Side-chain changes in a minibinder against the toxin CcdB

The target, CcdB from Rhodobacterales: MVRQFDVYQLRSRAYVLVLRNDLLEEFPLIPVASLEPLDTPYAAIRGLQPEIELGDLRLRLAPHVLATALPSELDTHIGNVPEHRDAIVRAFDVLLAGV

The starting binder, a 72-residue helical protein: NEEEEDRAEVYAELGKLFDEMIEVVEKIDSPEDAIILKVLFIRLMMDADPNDPAYQEKKEDFKKFIEKIKSQ

Modelled complex:
């Protein structure tokens, strides 16, 4: 079952973060945000693109790179990062404030 | 049970709001407005709790933006 803040690797090798609240587990589409390699160019705006640690992986959230996934597209489960909830929620708030 | 009632309420609300979003999508010709609309709806999906005042506030933010799009 796909859970909020799951991290999946897609067949393309890209990493995505599941955003959908667990109450919506049967909602037909799953909103995801991109998790990027740390060497990806990014806007150095405080709080906008937090680092997400998952085991030995260190990735950067891109809250402006969004997609909708079907469950079949979420290929490889990497882990779950509920400890990053506050940083993730803040990143979307920063994005909406226009910085 | 309360969890099942909360789920049903959220599904009904988000389903209605999703339909409203679809009705205005063709009117959006600004890349910025398209991103804002998507992020506002995703925030509702992230913190979907009908008993949380913050959810109600985010729902109002979404509705206000929909009305903005309709009025342009």
């Amino acid at each position: 079952m796909v859970r909020q803040f799951d991290v999946y690797q897609l067949r393309s090798r890209a990493y995505v973060l599941v955003l959908r609240n667990d109450l919506l587990e049967e909602f037909p589409l799953i909103p995801v945000a991109s998790l990027e390699p740390l060497d990806t160019p990014y806007a150095a705006i405080r709080g906008l693109q937090p680092e997400i640690e998952l085991g030995d992986l260190r990735l950067r959230l891109a809250p402006h790179v969004l997609a909708t996934a079907l469950p079949s597209e979420l290929d490889t489960h990497i882990g779950n990062v509920p400890e990053h909830r506050d940083a993730i929620v803040r990143a979307f708030d920063v994005l909406l404030a226009g910085v | 049970n309360e969890e099942e009632e909360d789920r049903a309420e959220v599904y009904a609300e988000l389903g209605k709001l999703f339909d409203e979003m679809i009705e205005v999508v063709e009117k959006i010709d600004s890349p910025e407005d398209a991103i804002i609309l998507k992020v506002l709806f995703i925030r509702l999906m992230m913190d979907a709790d009908p008993n949380d005042p913050a959810y109600q506030e985010k729902k109002e933010d979404f509705k206000k933006f929909i009305e903005k799009i309709k009025s342009q």

The site on the target combines a loop running through Asn21, Leu23, Leu24, Glu25, Glu26 and Phe27, the strand residues Pro31 and Leu66, and a helix bearing Val89, Phe92, Asp93 and Leu96. The binder's first helix lies along the loop, while its second reaches across all three parts. Every structure and outcome here is computed, and none is measured. Each mutant is made from the best design so far, the incumbent, and compared with it.

The first change, R7A, removes a first-helix arginine that forms a salt bridge with the target's Glu25. The mutant is predicted to be neither stronger nor weaker, and the starting design stays. Ala7 only grazes target Leu23, so the bridge appears dispensable.

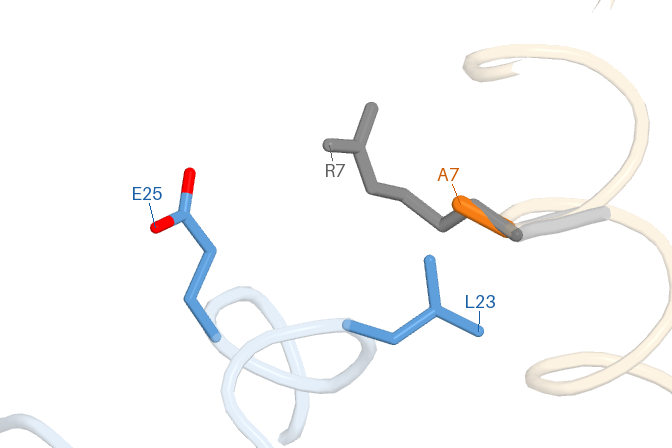
R7A near target Leu23 and Glu25, with the old side chain gray, the new one orange and target residues blue. Dashes in these pictures mark polar contacts in a single prediction; a bond that most other predictions lack is treated as absent in the text.

R7K/L17A alters the same arginine and a first-helix leucine with no steady target contact. The pair is a predicted upgrade and becomes the incumbent. Lys7 rests on the target's Leu23 and pairs with Glu26 instead of Glu25, while Ala17 stays out of the interface. The lysine is the plausible contributor, but neither change is tested alone.

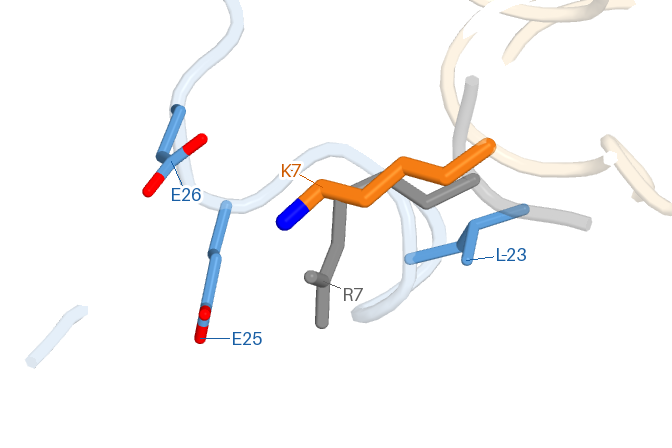
R7K with target Leu23, Glu25 and Glu26.

I36R replaces a second-helix isoleucine that touches the target's Val99. The mutant is modelled as a tighter binder and is kept. Arg36 lies against target Leu96 and Val99 and hydrogen-bonds to their backbones. Its long, polar-tipped side chain probably helps by reaching backbone that isoleucine cannot bond to.

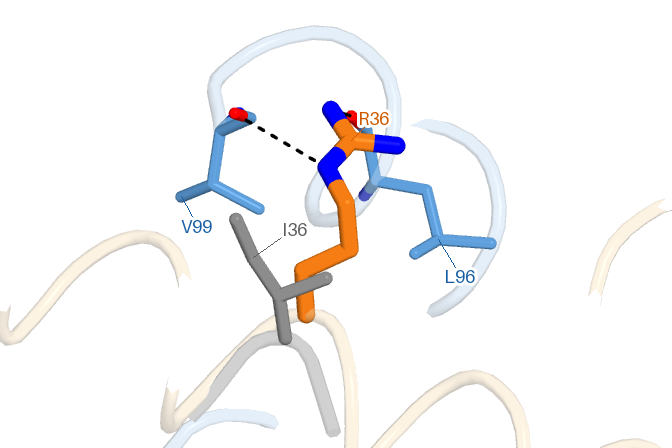
I36R with target Leu96 and Val99.

L14Y/R36Q changes that arginine along with binder Leu14, which sits against target Leu24. Predicted affinity is far lower. Tyr14 adds contact with target Phe27, but Gln36 keeps only the Val99 contact, and binder Tyr11 and Met45 lose hydrogen bonds to the loop backbone. Both helices seem less well seated, and the blame cannot be divided.

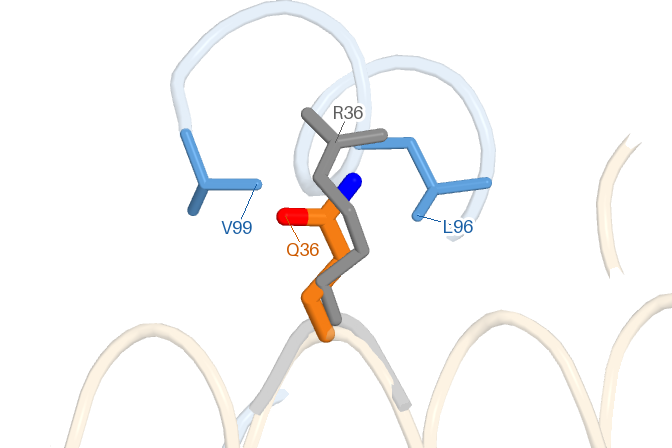
R36Q with target Leu96 and Val99.

M45Y acts on a second-helix methionine nestled among the target's Leu24, Phe27 and Pro31, its backbone bonded to Asn21. In the model, the change disfavors complex formation. Tyr45 keeps these contacts, but others lapse, including the bridge from binder Lys7 to target Glu26. A rigid ring may fit here only by shifting the binder.

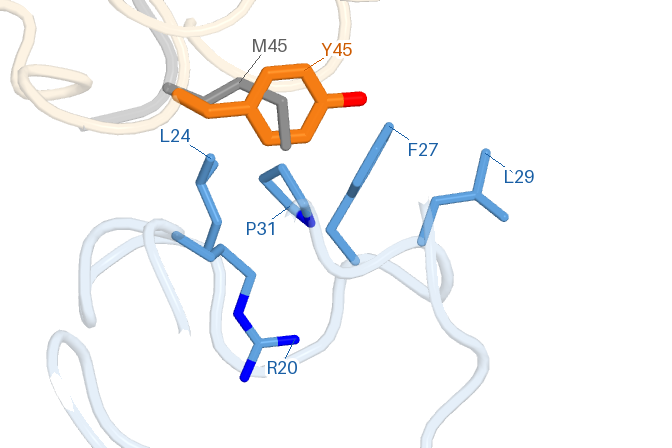
M45Y with target Leu24, Phe27 and Pro31.

R43E/D47G removes salt bridges on the second helix, from binder Arg43 to target Asp93 and from binder Asp47 to target Arg85. The binder's hold is expected to loosen. Glu43 reaches Phe92 on the target but puts a negative charge beside Asp93, and Gly47 scarcely meets Asn21. A new bridge from binder Lys58 to Asp93 apparently does not compensate.

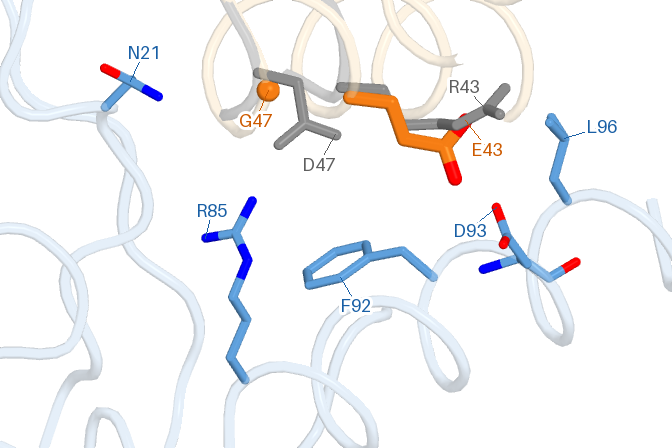
R43E/D47G with target Asn21, Arg85, Phe92 and Asp93.

K7H/K38W replaces binder Lys7, which meets target Leu23 and Glu26, and the second helix's Lys38, which leans on target Leu66. The result is a weaker predicted binder. His7 keeps Leu23 but loses the salt bridge, while Trp38 spreads over Leu66 and Thr68. Since alanine was tolerated at position 7, the lost charge may not be the whole explanation.

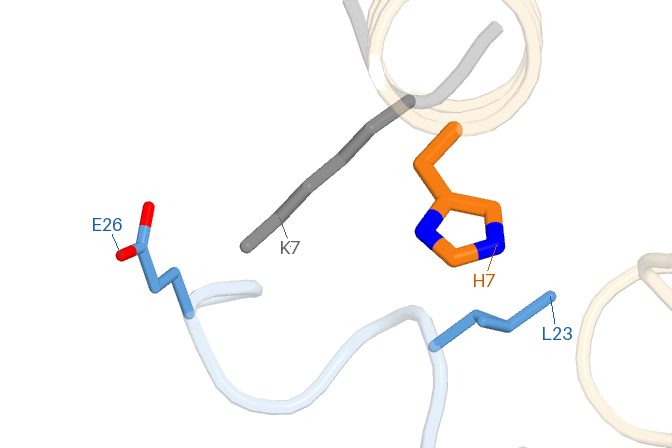
K7H with target Leu23 and Glu26.

M45I returns to the methionine among target Leu24, Phe27 and Pro31. This is a computed downgrade. Ile45 retains the backbone bond to target Asn21 but no longer reaches Phe27. Taken with the tyrosine result, this suggests that the pocket suits a long, flexible, unbranched side chain.

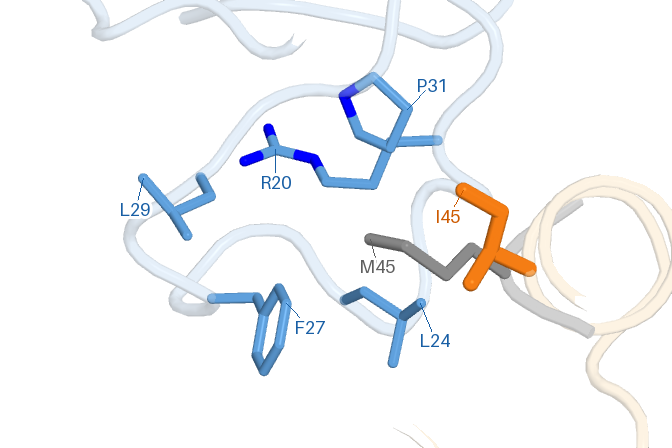
M45I with target Leu24, Phe27 and Pro31.

V10L lengthens a first-helix valine that touches the target's Leu23. The mutant is predicted to bind more tightly and becomes the incumbent. Leu10 settles against target Leu24, probably covering this hydrophobic part of the loop better. Leucine also favors a helix more than valine does.

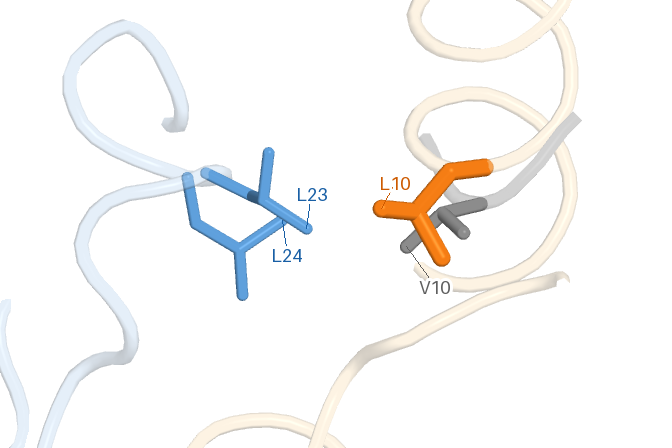
V10L with target Leu23 and Leu24.

G15S adds a side chain to a first-helix glycine at the margin of target Phe27. Computed affinity is similar, and the incumbent stands. Ser15 likewise only brushes Phe27, so the hydroxyl seems to gain nothing.

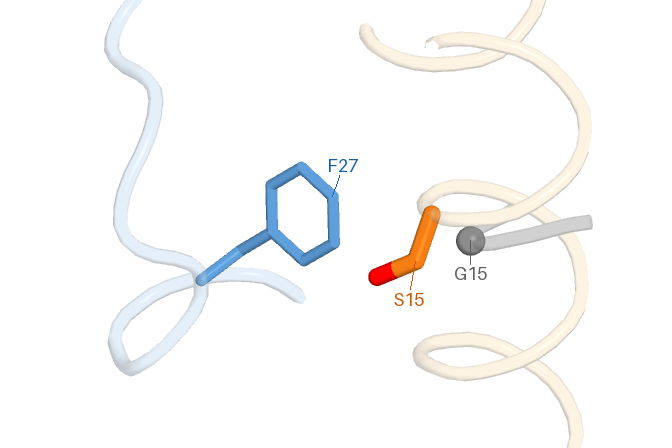
G15S beside target Phe27.

F18W/I42Y enlarges the first helix's Phe18, which rests on target Leu29, and the second helix's Ile42, which rests on target Leu66. The pair strongly disfavors the modelled complex. Trp18 keeps Leu29, and Tyr42 adds contact with target Pro31 and hydrogen bonds to Ala67 and Thr68. Yet binder Tyr11 and Arg36 each lose a bond to the target backbone, suggesting that the added bulk disturbs the fit elsewhere.

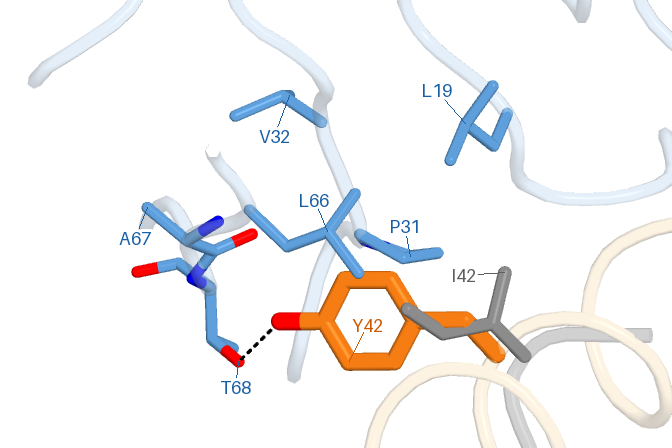
I42Y with target Pro31, Leu66, Ala67 and Thr68.

L14F/V39A changes binder Leu14, now against target Leu24 and Phe27, and the second helix's Val39, against target Phe92, Leu95 and Leu96. The hold is predicted to loosen. Phe14 keeps both partners, but Ala39 keeps only Leu96, and binder Ile35 and Lys38 lose contacts nearby. Thinner packing along the second helix may be responsible in this background.

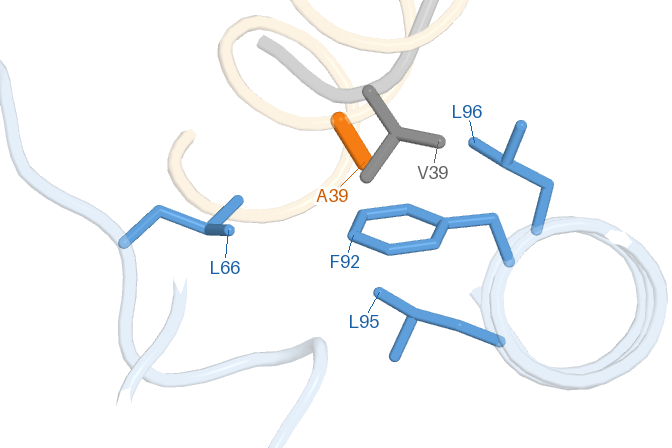
V39A with target Phe92, Leu95 and Leu96.

R36Y replaces the arginine that touches target Val99 and bonds to the backbone there and at Leu96. The mutant is the weaker binder by prediction. Tyr36 lies on Leu96 without those bonds, and binder Ile35 loses target Leu95 and Val99. The ring seems to supply neither arginine's bonding nor a good fit against Val99.

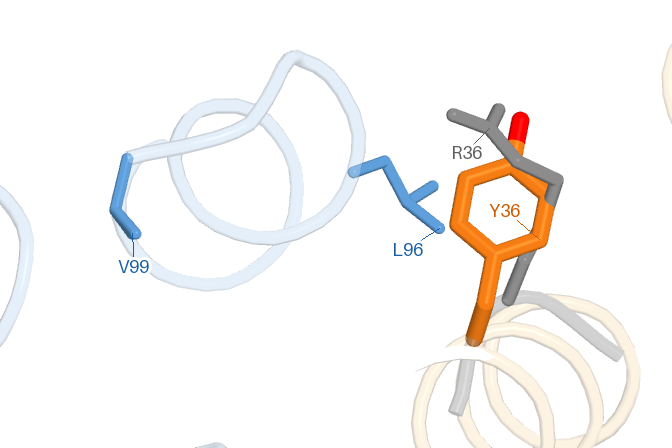
R36Y with target Leu96 and Val99.

D47G, this time alone, removes the binder aspartate paired with target Arg85. It is a predicted downgrade. Gly47 only skims target Asn21. The lost salt bridge is a likely cause, although glycine may also destabilize the end of the helix.

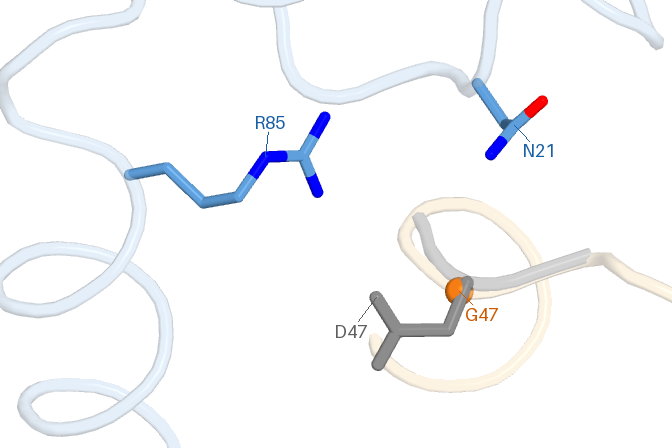
D47G with target Asn21 and Arg85.

K7E/F18Y reverses the binder charge paired with target Glu26 and adds a hydroxyl to the ring on target Leu29. The modelled binder is looser. Glu7 touches only Leu23, Tyr18 moves to Phe27, and binder Tyr11 loses bonds to the loop backbone. An acid facing an acidic loop is a reasonable suspect, though the tyrosine may contribute.

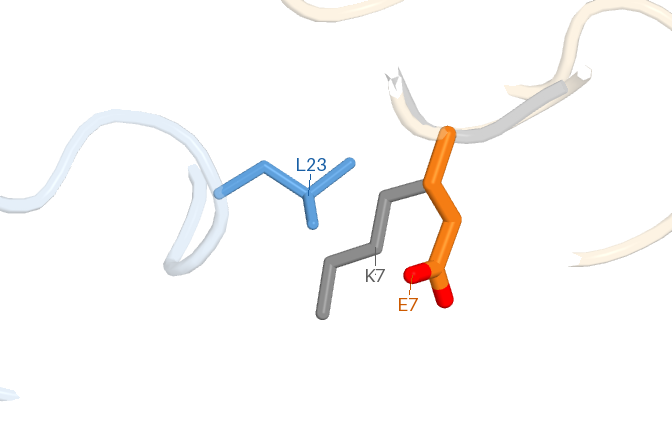
K7E near target Leu23, with the old binder laid onto the new pose.

K38W/L40D changes second-helix residues that lie on target Leu66 and Leu96, respectively. Predicted affinity is lower. Trp38 again covers Leu66 and Thr68, while Asp40 hardly reaches Leu96 and binder Arg43 loses its contact with that leucine. A carboxylate is probably a poor partner for this nonpolar surface, but Trp38 is not ruled out.

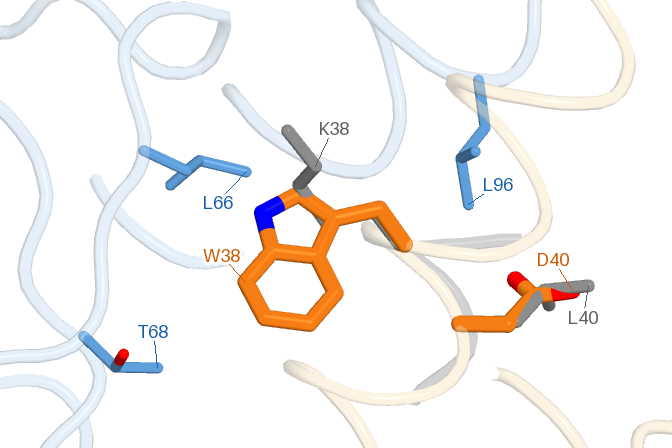
K38W/L40D with target Leu66, Thr68 and Leu96.

R36I/V39A gives up the arginine bonded to the backbone of target Leu96 and Val99, and trims the valine against Phe92, Leu95 and Leu96. The pair is computed to favor complex formation and is kept. Ile36 touches Val99 and Ala39 touches Leu96, while binder Ile35, Ile42 and Met46 gain target His64, Leu19 and Val89, respectively. Each change ran against an earlier result, so their value seems to depend on context, perhaps because together they let the helix settle differently.

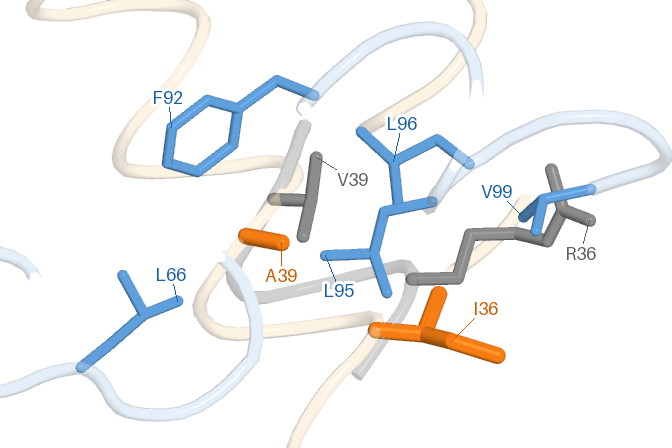
R36I/V39A with target Phe92, Leu95, Leu96 and Val99.

L14F/I42A changes binder Leu14, on target Leu24 and Phe27, and binder Ile42, now on target Leu19, Pro31 and Leu66. The hold is expected to tighten, and this mutant becomes the incumbent. Phe14 keeps the same partners, and Ala42 makes only glancing contact. However, binder Ala39 gains target Phe92, Met46 gains Phe5, and Ala48 forms a backbone hydrogen bond with Asn21. The smaller residue may let the helix approach more closely, though its effect cannot be separated from that of Phe14.

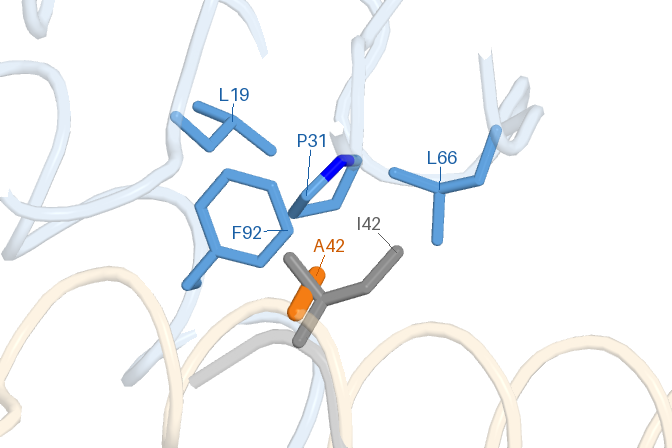
I42A with target Leu19, Pro31, Leu66 and Phe92.

This last mutant is the best overall, with a confidently modelled interface and far better predicted binding than the start. It carries R7K/V10L/L14F/L17A/V39A/I42A, with isoleucine restored at position 36.

Its sequence: NEEEEDKAELYAEFGKAFDEMIEVVEKIDSPEDAIILKALFARLMMDADPNDPAYQEKKEDFKKFIEKIKSQ

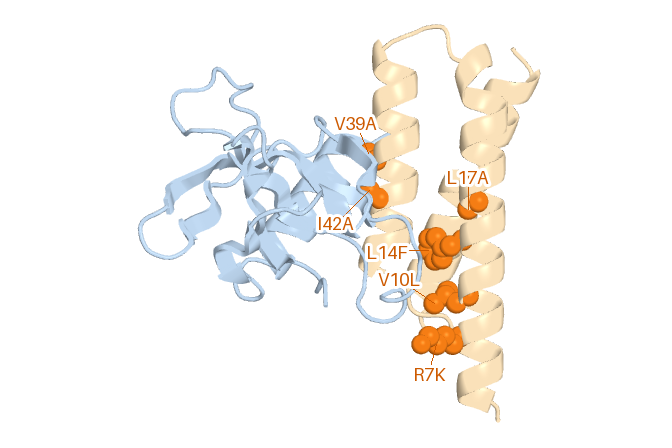
The final complex, with the target pale blue, the binder pale orange and side chains that differ from the start as orange spheres.

Along the target's loop, the predictions favor hydrophobic cover for Leu23, Leu24 and Phe27, supplied by binder Leu10 and Phe14, with Lys7 facing Glu26. Binder Tyr11, never varied, bonds to the loop backbone. On the second helix they favor flexible Met45 in the pocket at target Phe27 and Pro31, beside the unvaried Met46 on Phe5, Leu19, Val89 and Phe92. They also favor retaining binder Arg43 opposite Asp93, Leu40 on Leu96, and Asp47, although its bridge to Arg85 is not a steady contact in the final model.

Small residues at binder positions 39 and 42 are favored in the right company: position 36 does better with arginine alongside Val39, but the best design pairs isoleucine with Ala39. The predictions argue against tyrosine at 36 or 45, isoleucine at 45 and glycine at 47. Less certainly, because they were tried only in pairs, they discourage large rings at 38 and 42 and acids at 7, 40 and 43.